Student: The target is a DUF4412 domain-containing protein from an unclassified Salinisphaera, possibly just one domain of it: MSGFARCWPALFLVLLGIGSAAADIRVQVRETVNDGEPSHAVHWFGDQRSMRDDGNRYIITRLDLGKIFIVNRLAQQYRVIPLPDRPAEEPPAVSVERTDDVREIEGWPARRYRIGGAAAGDMTIDVWISDEVPVDIAGFRRLMVNLGQRPGSEWMQAYRQIPGFPVLQEVTLTRPELRLHSKSRVMSIEQAEPAADTYDPPEDYEQVP

The starting minibinder is: MKKKSSSFRDQMIDVAVEVVRSKISSSSSGSDSSEESEEILEIFKEFYYPSTPGFPRSTEEFVEDVKEELKK

Computed backbone of the complex, before any changes:
Amino acid sequence: MSGFARCWPALFLVLLGIGSAAADIRVQVRETVNDGEPSHAVHWFGDQRSMRDDGNRYIITRLDLGKIFIVNRLAQQYRVIPLPDRPAEEPPAVSVERTDDVREIEGWPARRYRIGGAAAGDMTIDVWISDEVPVDIAGFRRLMVNLGQRPGSEWMQAYRQIPGFPVLQEVTLTRPELRLHSKSRVMSIEQAEPAADTYDPPEDYEQVP
Amino acid sequence: MKKKSSSFRDQMIDVAVEVVRSKISSSSSGSDSSEESEEILEIFKEFYYPSTPGFPRSTEEFVEDVKEELKK
């Protein structure tokens, strides 16, 4: 007679979780510089905001607030850097070349796009673009284009012309006596609800100049 | 001794420090080392930010960390 409690509340919890589905994306990347030891980072991309976490430091970009937070976990401190919200009067040109190079990268079919023009300076920026990632990338594209309106980031406006998500990005800079080559490879990408404080510096950290 | 894995940013700082120190030690004029350092740091600044998607602009924070590491 006293066994009237059923475990069907779990069904209602699942339905409530569905009602709060996030539009933000989480990306895990594996990165190298000059073919060195790989390191890992997590990126979040949301509406007019992003976060990159690579362990001891993470960077929060709040385009909606016009600010960057640079957070240091080891020191338990953060800095606030203002973003200029006005484009350069004569922004450098951005060019995009859709190449014929197509590969499978970590299971993603991808095509190489080369970003150039004065906005790339002396660098070669190659992005391997997949249109088959299982997330809505519209917010990511808007964020990159909007960030590309700021001085020093104009190459990001290339994403206006690029139909997909960069599953591998390569940057090469070559000078006399110096060659730099970086890779950022997507290992996983998903649509997810970020924790409430993902795009905020920790409340208990000290703000420093 | 086995080193722990370091972040991409830490590795970029280490590469920049090694390049600056290598250039200064090969220079025949030690009194001009500050100008050579600034040229190299500008190259790394231009390379670092496009290499890490989500950095919206050039900031001096990376260069400041490299300079602090060079003092050690």

Tutor: Every structure and binding outcome here is computed, not measured.

Student: What happens in the first step, when the binder's Glu61 goes to Asp?

Tutor: The design ranks better and becomes the parent. Glu61, in a loop, forms a salt bridge with the target's Arg57 and rests against Ile70. Asp gives up both and pairs with the target's Arg79, while the binder's Phe47 gains contact with Met123. The shorter side chain may place the same charge more favorably.

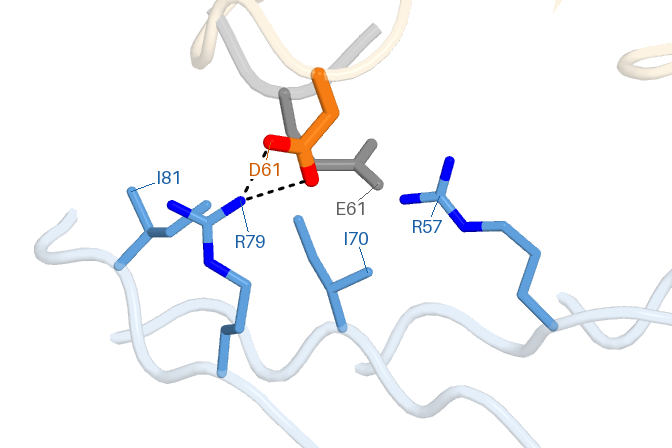
Glu61 to Asp near the target's Arg57, Ile70, Arg79 and Ile81, with the old side chain gray, the new one orange and target residues blue. The close-ups each come from a single predicted structure, whose polar contacts are dashed; only those that persist from model to model count as bonds in the text.

Student: What about Val19 to Asp?

Tutor: It scores far below the parent. Val19, on the first helix, lies against the target's Leu178. With Asp, the binder adopts another pose, in which this residue pairs with the target's Arg57. A charge is probably unwelcome beside leucine, and the new salt bridge does not compensate.

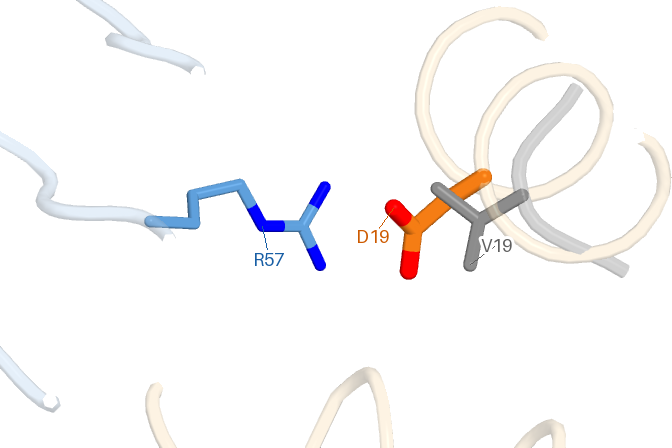
Val19 to Asp, with the two binders superimposed and the target's Arg57 drawn.

Student: And Asp10 to Phe?

Tutor: That is a much poorer predicted binder. Asp10, also on the first helix, hydrogen-bonds to the target's Asn56 in this parent. Phe cannot make that bond, and the variant has no reliable placement on the target, so the cause is uncertain. A large, greasy ring may not suit this polar spot.

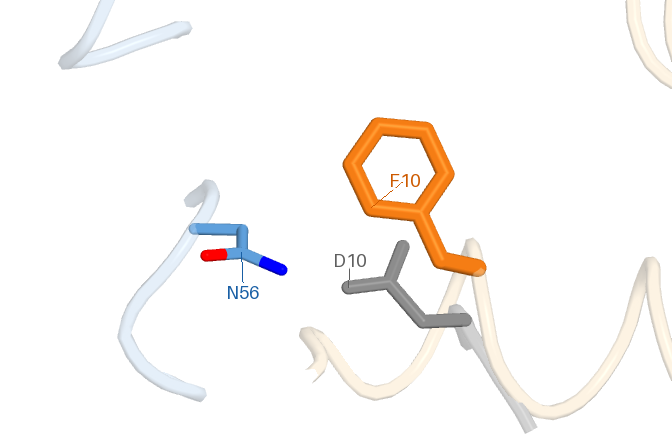
Asp10 to Phe, overlaid on the parent's pose, with the target's Asn56.

Student: How does Pro56 to Glu fare?

Tutor: It ranks far worse. This loop proline nestles against the target's Ile68, Leu83 and Leu147. With Glu the binder sits differently, and the side chain only grazes Gly152. Proline offers a compact nonpolar ring and restrains the backbone, and losing either property could matter.

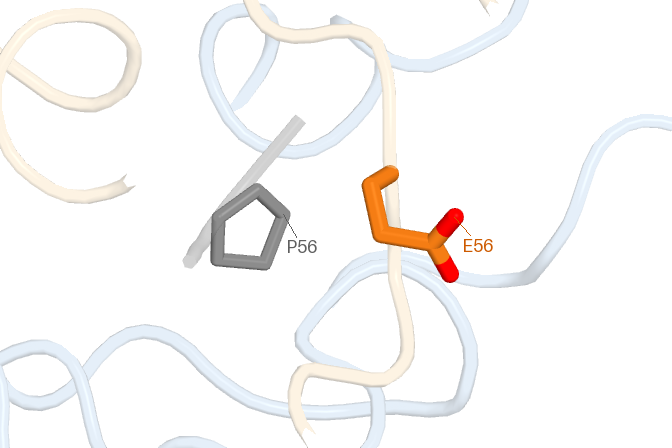
Pro56 to Glu, with the binders superimposed and no target residue near enough to draw.

Student: What does Lys23 to Met do?

Tutor: It is expected to reduce affinity sharply. Lys23, on the first helix, makes a salt bridge with the target's Glu177. Met has similar reach but no charge, and no dependable pose emerges. That suggests the charge pair helps position the helix.

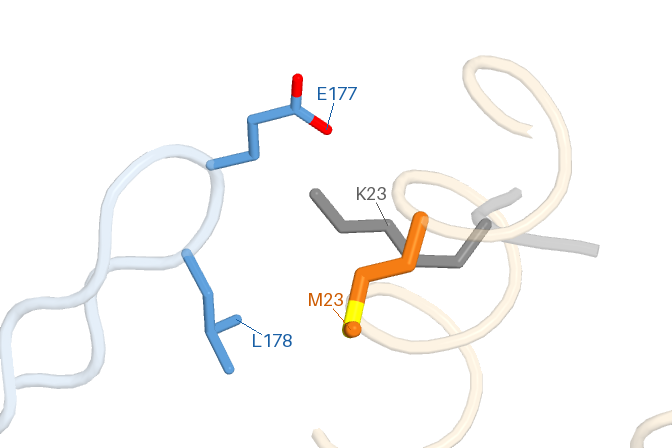
Lys23 to Met, overlaid on the parent's pose, with the target's Glu177 and Leu178.

Student: Where does Pro50 to Ala come out?

Tutor: Above the parent, so the Asp61 design now takes on Ala50 too. Pro50, in the second helix, touches the target's Met123, Ile125 and Val171, and its backbone hydrogen-bonds to Gln169. Ala keeps all of this except the Ile125 contact. The contacts don't explain the gain, though alanine generally fits a helix more comfortably than proline.

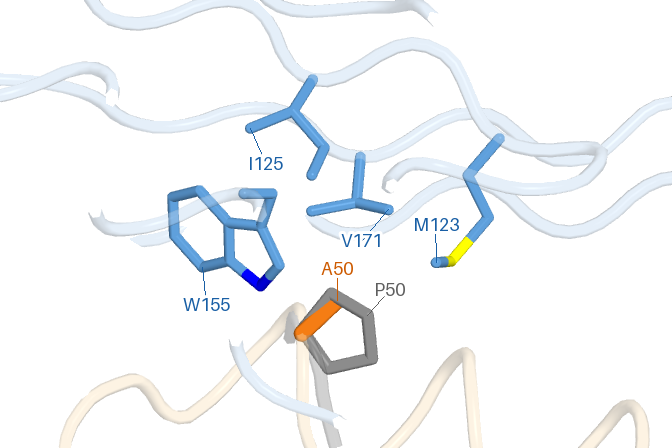
Pro50 to Ala among the target's Met123, Ile125, Trp155 and Val171.

Student: And its neighbor, Tyr49 to Met?

Tutor: This is a better predicted binder and becomes the parent. Tyr49 has no consistent contact with the target, and Met merely brushes Ser153. The larger changes lie in the following loop, where the binder's Pro53 gains the target's Met156 and its Phe55 gains His43 and Phe45. Meanwhile the binder's Phe8, Phe47 and Thr52 lose touch with Thr32, Met123 and Arg52, respectively. The benefit may be indirect, with a flexible side chain letting the loop settle against the target.

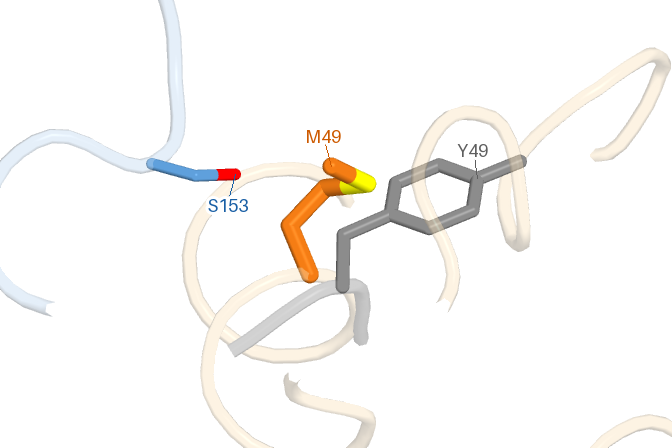
Tyr49 to Met beside the target's Ser153.

Student: What comes of Asp10 to Glu?

Tutor: It ranks about level with the parent, so Asp stays. In this parent Asp10 has no lasting target contact, and neither does Glu. Taken with the Phe result, this suggests that acidic or polar character matters more here than a particular hydrogen bond.

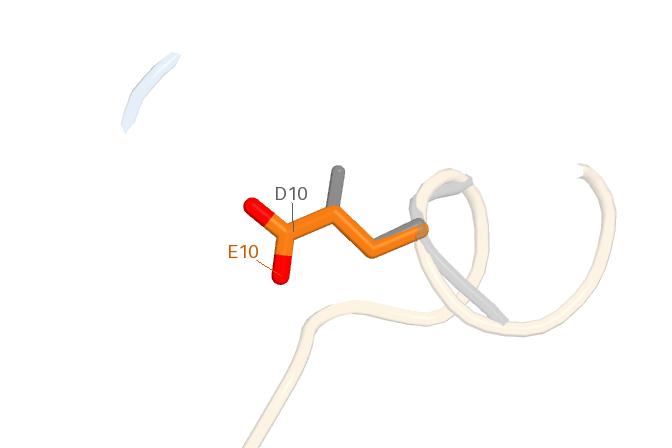
Asp10 to Glu, with no target residue within drawing range.

Student: How about Pro56 to Arg?

Tutor: It scores below the parent. The proline now rests on the target's Thr61, Ile68 and Leu147, whereas Arg only skims Pro151, Gly152 and Ser153. Nearby, the binder's Pro53 loses Met156 and its Arg57 loses Ile68, despite some gains elsewhere. Both charges have now lost at this position, which points to a need for proline's shape or nonpolar surface.

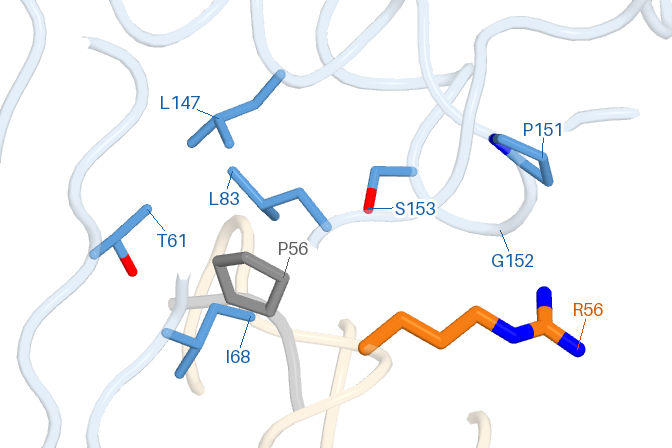
Pro56 to Arg, with the target's Thr61, Ile68, Leu83, Leu147 and Pro151 to Ser153.

Student: What is the result for Phe47 to Tyr?

Tutor: A far poorer predicted binder. Phe47, on the second helix, lies across the target's Val171, Leu173, Leu180, His181 and Ser182. Tyr keeps most of that, trades His181 for Met123, and hydrogen-bonds to Ser182 and the backbone of Val171. However, the binder's Ser51 loses its own bond to Ser182, and Ala50 and Pro53 lose Val171 and Trp155, respectively. The hydroxyl seems to disturb its neighbors, and burying it may cost more than its bonds repay.

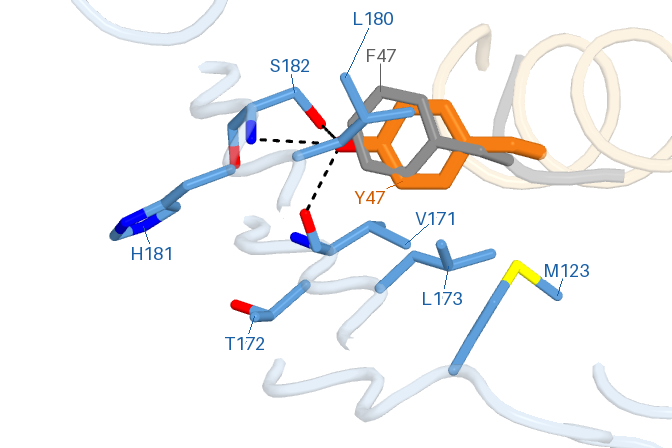
Phe47 to Tyr, with the target's Met123, Val171 to Leu173 and Leu180 to Ser182.

Student: And Phe47 to Glu?

Tutor: That also ranks far worse. Glu still reaches the target's Val171 and Leu180 and hydrogen-bonds to Ser182, but loses Leu173 and His181. Farther away, the binder's Glu60 loses its salt bridge with Arg79. Both replacements put polar atoms on a largely hydrophobic patch, which apparently prefers a plain aromatic ring.

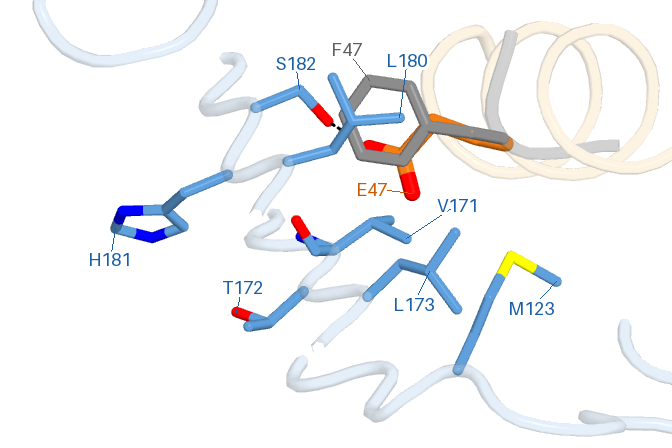
Phe47 to Glu, with the target's Met123, Val171 to Leu173 and Leu180 to Ser182.

Student: What happens with Ile43 to Leu?

Tutor: Predicted affinity is essentially unchanged, and the parent keeps Ile. Either residue, on the second helix, leans on the target's Leu173 and Arg175. The binder's Ala50 picks up Trp155, to no evident benefit. Nonpolar bulk of this size seems sufficient, with either branching pattern.

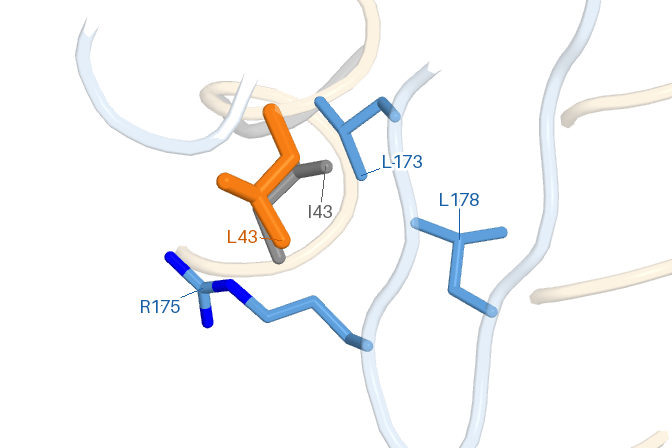
Ile43 to Leu near the target's Leu173, Arg175 and Leu178.

Student: And the binder's own Arg57 to Leu?

Tutor: It is expected to reduce affinity. This loop arginine lies along the target's Ile68 and Ile81, while Leu touches Ile59 instead. The binder's Ser58 loses a backbone hydrogen bond to the target's Arg57, and its Glu60 and Phe44 lose Ile70 and Leu178, respectively. Arginine's long stem can make hydrophobic contacts, and the shorter Leu may be unable to reproduce them.

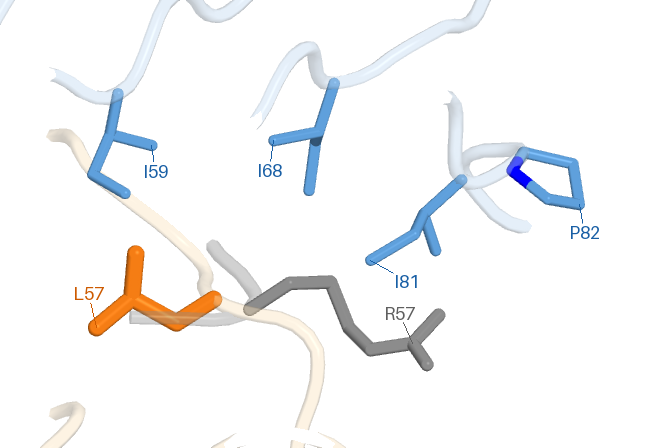
The binder's Arg57 to Leu, with the target's Ile59, Ile68, Ile81 and Pro82.

Student: How does Glu46 to Val rank?

Tutor: Worse than the parent. Both side chains touch the target's Met123 from the second helix, so the direct contact explains little. In the loop, the binder's Pro53 loses Met156, Pro56 loses Thr61, and Ser58 loses its backbone bond to the target's Arg57, although other contacts appear. Valine is less suited to helices and might shift the loop that follows.

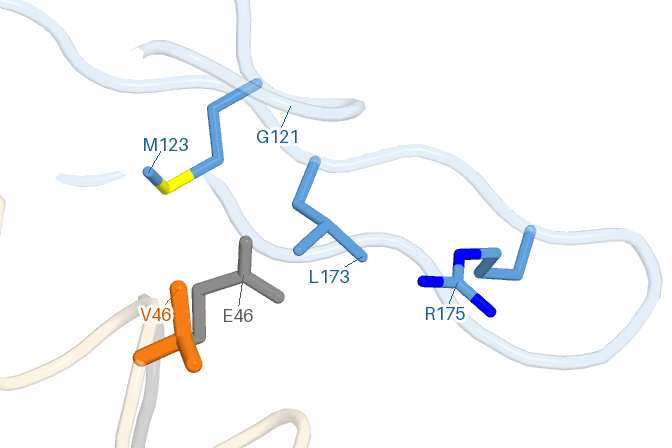
Glu46 to Val, with the target's Gly121, Met123, Leu173 and Arg175.

Student: What about Phe44 to Arg?

Tutor: It scores far below the parent. Phe44, on the second helix, covers the target's Leu178 and Leu180, whereas the Arg variant cannot be placed with confidence. Putting a charge against those leucines plausibly disrupts a hydrophobic anchor.

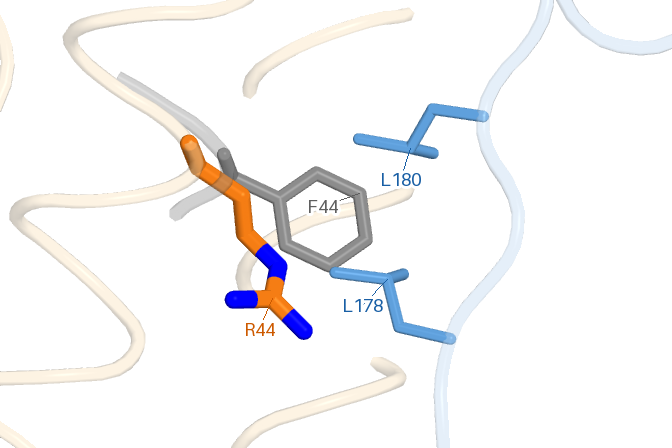
Phe44 to Arg, with the target's Leu178 and Leu180.

Student: Which design is best overall?

Tutor: The one carrying Glu61 to Asp, Pro50 to Ala and Tyr49 to Met. It ranks far better than the starting design, and its interface is confidently predicted: MKKKSSSFRDQMIDVAVEVVRSKISSSSSGSDSSEESEEILEIFKEFYMASTPGFPRSTEDFVEDVKEELKK

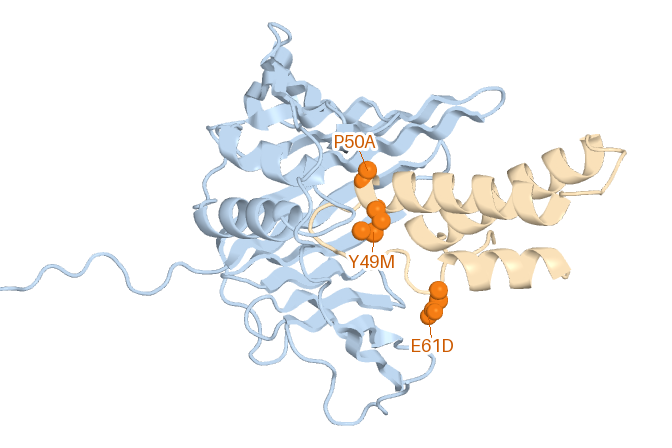
The final complex, with the target pale blue, the binder pale orange and the side chains that differ from the start as orange spheres.

Student: So what does this target want from a binder?

Tutor: The predictions favor a nonpolar face over the target's Val171, Leu173, Leu178 and Leu180. The binder supplies it with Phe44, Phe47, Val19, and Ile or Leu at 43. Its Phe8 and Met12 also rest on the target's Val33, though neither is varied here.

After the second helix, they favor a loop fitted closely to the target, with Pro53 on Trp155 and Met156, Phe55 on His43 and Phe45, Pro56 on Ile68 and Leu147, and the binder's Arg57 along Ile68 and Ile81. Met49 and Ala50 are preferred just ahead of that loop.

They also favor specific charge pairs, with the binder's Lys23 meeting Glu177 and its Asp61 meeting Arg79, and either acidic residue at binder position 10.

They disfavor the charged replacements tried at binder positions 19, 44, 47 and 56, a hydroxyl on the ring at 47, and the nonpolar replacements tried at 10, 23, 46 and 57. In these models, a new hydrogen bond or salt bridge does not make up for disturbed hydrophobic packing.